Client: My target is the C-type lectin domain of mouse C-type lectin domain family 5 member A: HQGKCFFFSFSESPWKDSMDYCATQGSTLAIVNTPEKLKYLQDIAGIENYFIGLVRQPGEKKWRWINNSVFNGNVTNQDQNFDCVTIGLTKTYDAASCEVSYRWICE

The starting design is a 79-residue minibinder: LLHRFEQASRRLYERDPRRALEIAARHTSNPNKKLGMEVAVELGDEPAREAFLRQARHAFLELPPEGRRAFFEDVARAQ

How does it sit?

Consultant: All structures and binding effects here are predicted, not measured. On binder helix 3, N32 hydrogen-bonds to target N49 and T90, and K33 to target Y102, while L35 and V39 cover a hydrophobic patch formed by target I47 and L89.

On helix 4, A51 and Q55 meet target I47, and R54 and R57 form salt bridges with target E48 and E12, respectively. Binder H58, L61 and E62 lie against the target loop around V100 and Y102.

Client: Does the L35E+L61K candidate gain or lose affinity?

Consultant: Neither; predicted affinity is conserved, so the starting design stays. E35 still touches target L89 and adds T90, while K61 keeps target V100. Their carbon stems may substitute for leucine.

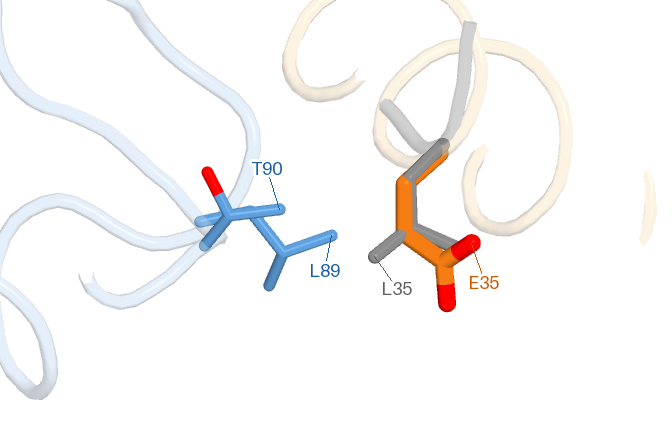
L35E beside target L89 and T90, with the old side chain gray, the new one orange and target residues blue. Throughout, dashed lines are the polar contacts of just the one model drawn; the description keeps to bonds found in a majority of the models.

Client: Is it a worse binder after R54P+L61H?

Consultant: Yes, it is predicted to bind far worse, with no reliable placement on the target. Proline removes the charge that pairs with target E48 and may disrupt helix 4, though L61H could contribute.

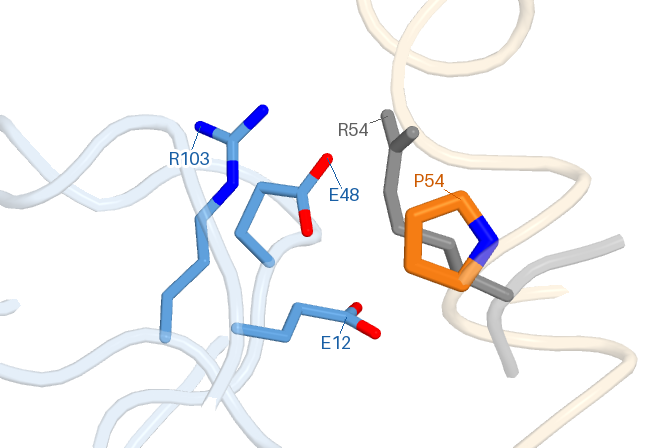
R54P with target E12, E48 and R103.

Client: Which direction does binding move with H58L?

Consultant: Downward, in the prediction. Leucine still rests against target Y102 but loses histidine's hydrogen bonds to target E12 and the S101 backbone, suggesting that packing alone is insufficient here.

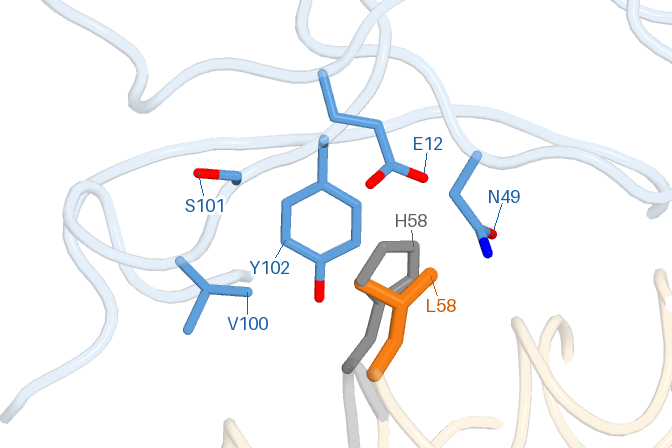
H58L with target E12, S101 and Y102.

Client: After K33L, does it bind more or less avidly?

Consultant: Less avidly, the model suggests. The hydrogen bond to target Y102 goes, and leucine only grazes target N49. Binder Q55 and E62 also lose bonds to target N49 and S97, so lysine may steady a wider polar network.

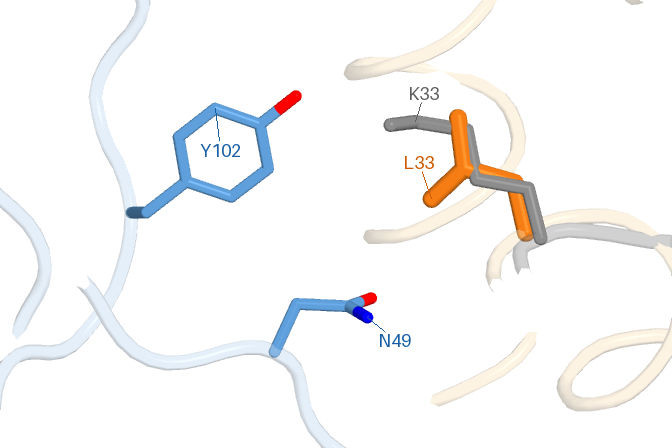
K33L with target N49 and Y102.

Client: Does V39I gain or lose affinity?

Consultant: Neither; computed affinity holds, and the edit is not kept. Isoleucine, also branched and hydrophobic, covers the same target I47 and L89.

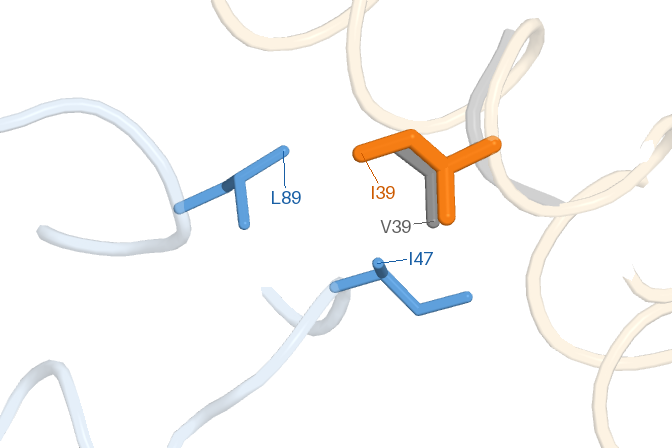
V39I with target I47 and L89.

Client: Is binding worse after R4E?

Consultant: No, it is predicted to be about the same, so R4 stays. Neither residue makes lasting target contact from this helix 1 position.

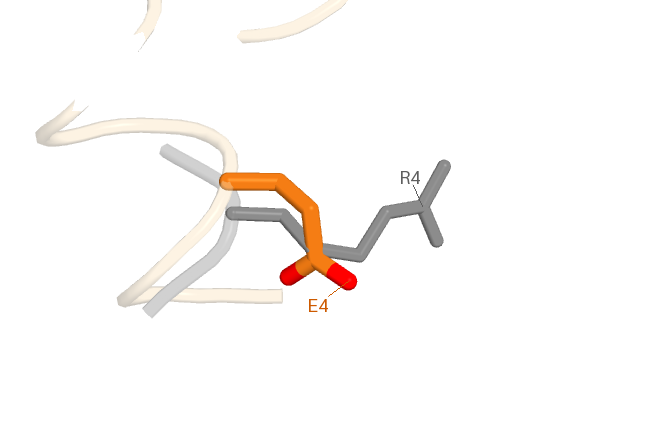
R4E, with no target residue close enough to draw.

Client: Which way does V39D move binding?

Consultant: Downward, as modelled. Aspartate only brushes target I47, and both it and binder L35 lose target L89. A charge probably suits this greasy patch poorly.

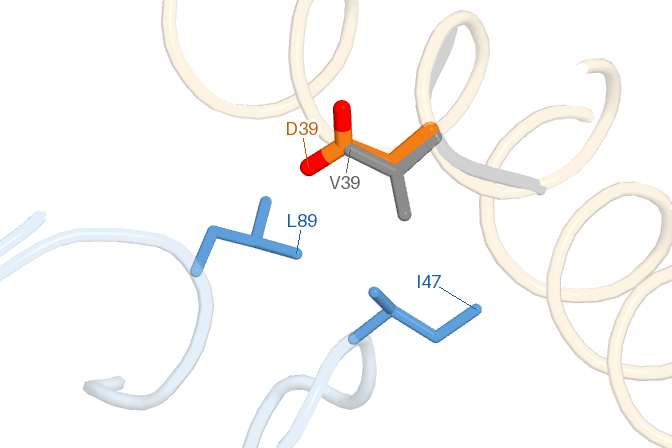
V39D with target I47 and L89.

Client: After L61A, is binding more or less avid?

Consultant: More avid, by prediction, making this the best design so far. Alanine still touches target V100, so leucine's bulk seems unnecessary, although the contacts do not explain the gain.

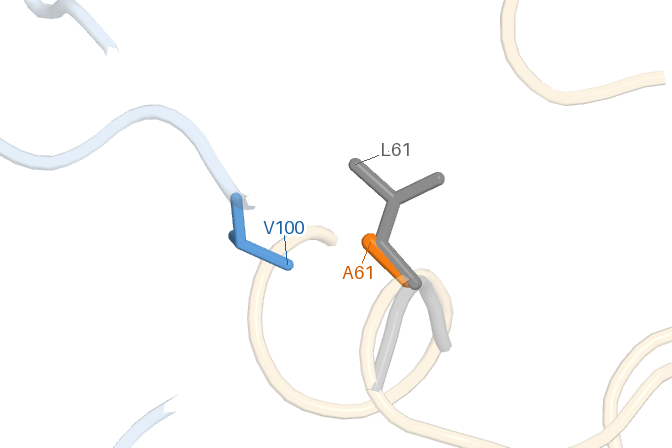
L61A with target V100.

Client: With L61A carried forward, does E62R gain or lose affinity?

Consultant: It loses a great deal of predicted affinity, and no dependable pose emerges. Glutamate lies against target F82 and hydrogen-bonds to target Y102 and the S97 backbone. Longer, positive arginine probably cannot reproduce that arrangement.

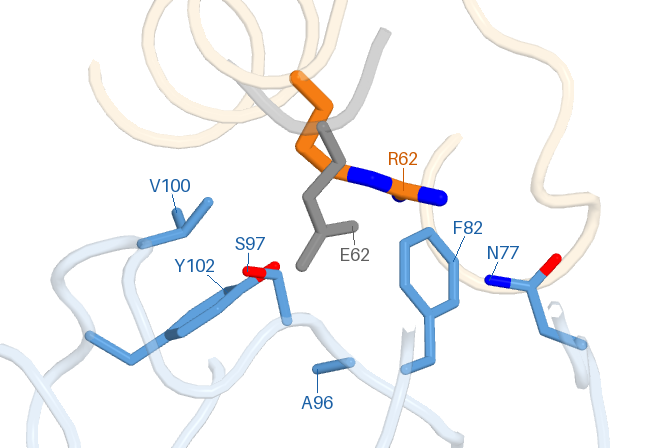
E62R with target F82, S97 and Y102.

Client: Is the A51S+H58R candidate a worse binder?

Consultant: Yes, far worse in the prediction. Yet S51 adds a hydrogen bond to target E48, and R58 forms salt bridges with target E12 and E48 while keeping the S101 bond. These contacts do not explain the loss, and neither edit can be singled out.

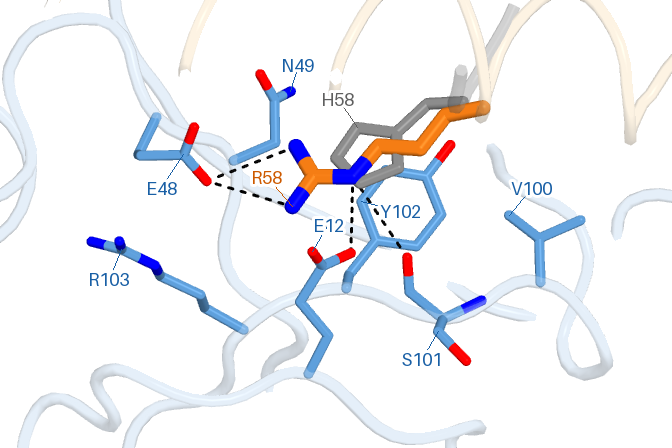
H58R with target E12, E48, S101 and Y102.

Client: Where does binding go with K33R+L35F?

Consultant: Sharply downward, as computed. R33 keeps the hydrogen bond to target Y102, and F35 touches target T90 as well as L89. The larger side chains may fit awkwardly, but the contacts show no clear cause.

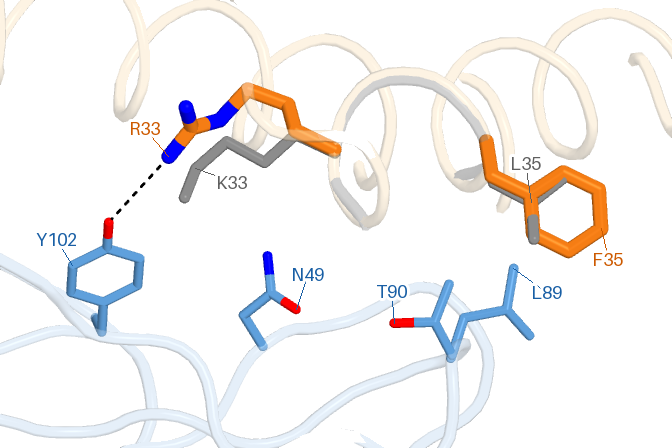
K33R+L35F with target L89, T90 and Y102.

Client: Does R54N bind more or less avidly?

Consultant: Less avidly, the prediction says. The salt bridge to target E48 becomes a hydrogen bond, and contact with target E12 disappears. Arginine's reach and charge appear useful despite the target's positive R103 nearby.

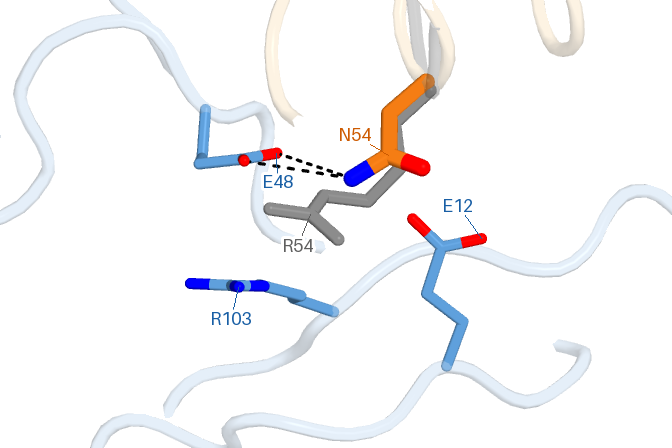
R54N with target E12, E48 and R103.

Client: Does L35K+L43E gain or lose affinity?

Consultant: It loses predicted affinity. K35 still meets target L89, while E43, also on helix 3, gives up leucine's faint contact with target I47. Adding charges around the hydrophobic patch may be costly, but their separate effects are unknown.

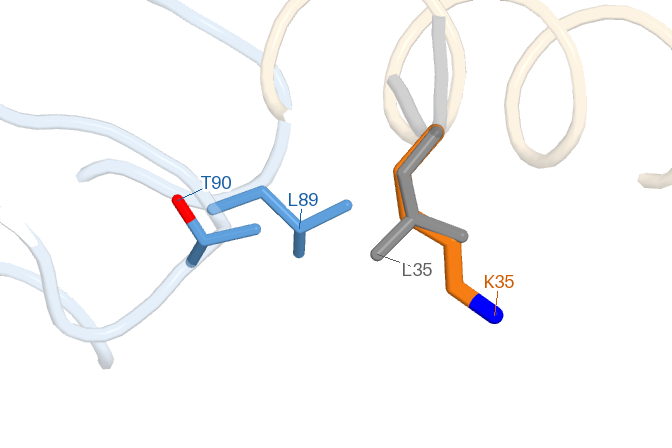
L35K with target L89 and T90.

Client: Is binding worse after A51G+E62M?

Consultant: Yes, it is expected to be far worse. Glycine hardly reaches target I47 and may loosen the helix. Methionine stays against target F82 but loses the hydrogen bonds to target S97 and Y102. Either edit could be responsible.

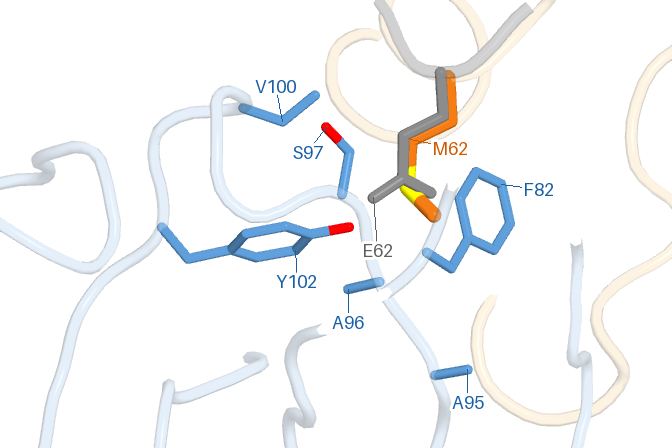
E62M with target F82, S97 and Y102.

Client: Which direction does binding move with R57S?

Consultant: Nowhere; predicted binding stays flat, and R57 remains. Serine gives up the salt bridge to target E12, which therefore seems dispensable, although new hydrogen bonds from binder N32 may compensate.

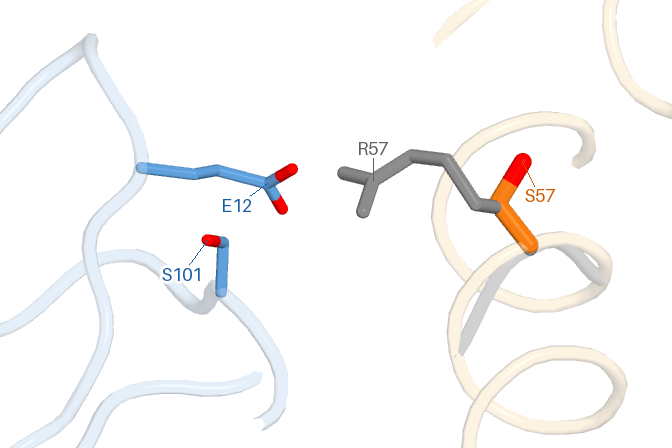
R57S with target E12 and S101.

Client: After N32Y+A61K, is binding more or less avid?

Consultant: Much less avid, by prediction, with no trustworthy bound arrangement. Tyrosine may be too bulky where asparagine bonds to target T90. Lysine at 61 is tolerated in an earlier candidate, which casts suspicion on N32Y without isolating it.

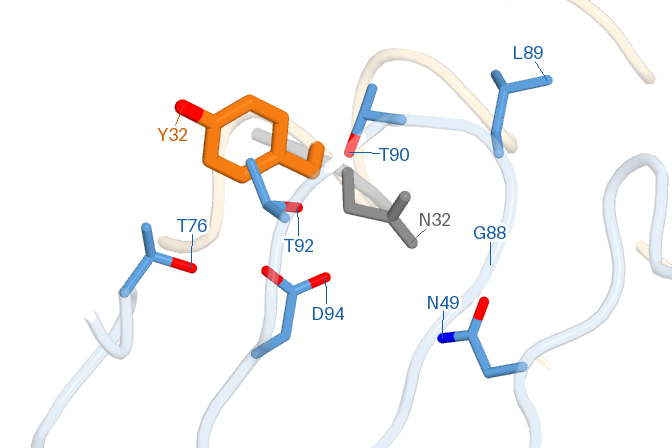
N32Y with target N49, T90 and D94.

Client: Does K33F+A51K gain or lose affinity?

Consultant: It loses heavily in the model, and its placement is uncertain. Phenylalanine cannot make lysine's hydrogen bond to target Y102, and K51 may crowd target I47, where alanine fits.

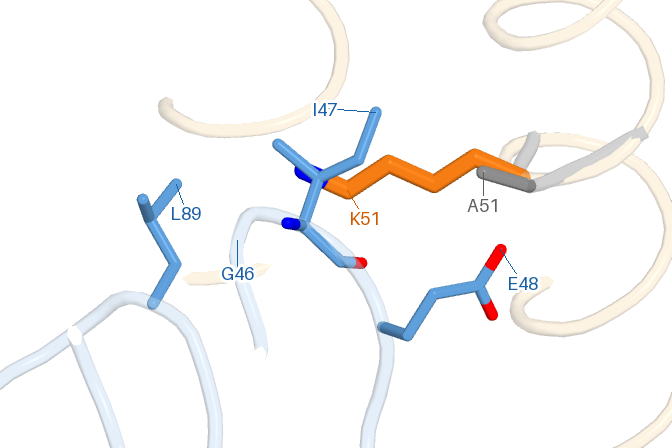
A51K laid onto the earlier design's pose, with target I47, E48 and L89.

Client: Is the S29D+G36A candidate a worse binder?

Consultant: No, it is predicted to bind better and becomes the best design so far. On helix 3, A36 settles against target I47, which glycine only skims, while D29, in a loop, loses serine's marginal contact with target N77. Alanine may fill a gap and firm up the helix, but the gain belongs to the pair.

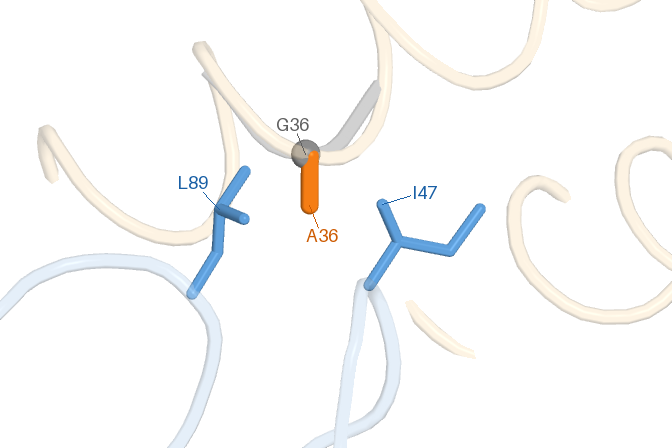
G36A with target I47 and L89.

Client: From that design, which way does Q55T+E62M move binding?

Consultant: Steeply downward, as predicted. Shorter threonine loses glutamine's hydrogen bonds to target N49 and the I47 backbone, and methionine again loses those to target S97 and Y102. Both losses plausibly matter.

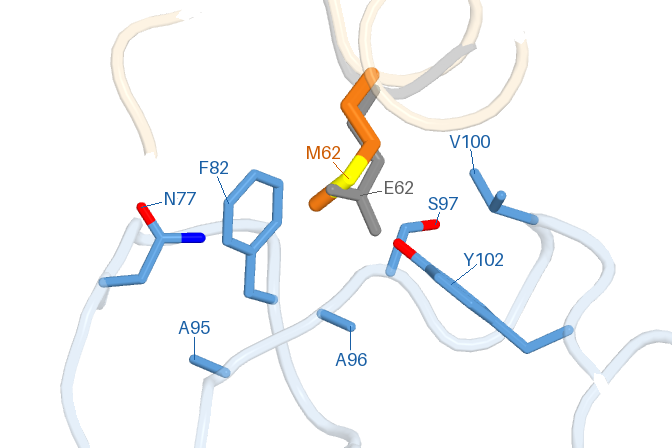
E62M with target F82, A96, S97 and Y102.

Client: Which design is best overall?

Consultant: The one carrying S29D+G36A+L61A, which has a confidently modelled interface and is predicted to bind far better than the start: LLHRFEQASRRLYERDPRRALEIAARHTDNPNKKLAMEVAVELGDEPAREAFLRQARHAFAELPPEGRRAFFEDVARAQ

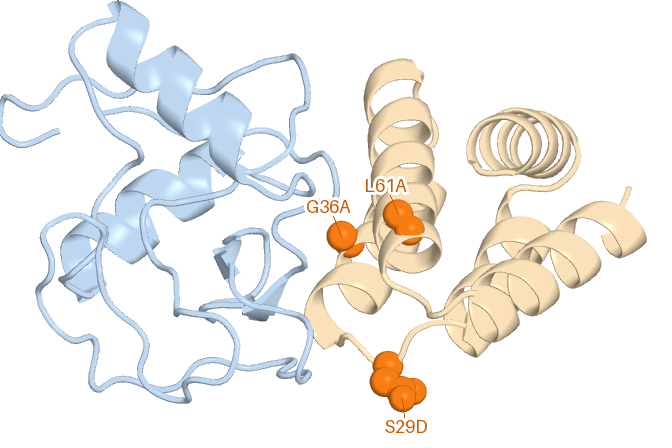
The final complex, with the target pale blue, the binder pale orange and the side chains of S29D+G36A+L61A as orange spheres.

Client: What does this target want from a binder?

Consultant: The predictions favor hydrophobic side chains over target I47 and L89, with valine or isoleucine at binder 39 rather than aspartate, and small alanine at 61 against target V100. They also favor A36 together with D29.

Around these, they favor specific polar partners: binder K33 and E62 for target Y102, H58 for target E12 and S101, and R54 for target E48. Keeping binder N32, A51 and Q55 looks prudent, though that evidence comes from paired edits. Binder positions 4 and 57 appear more forgiving.

They disfavor replacing hydrogen-bonding residues with hydrophobic ones, reversing the charge at 62, and probably adding bulk at tight sites or proline within helix 4.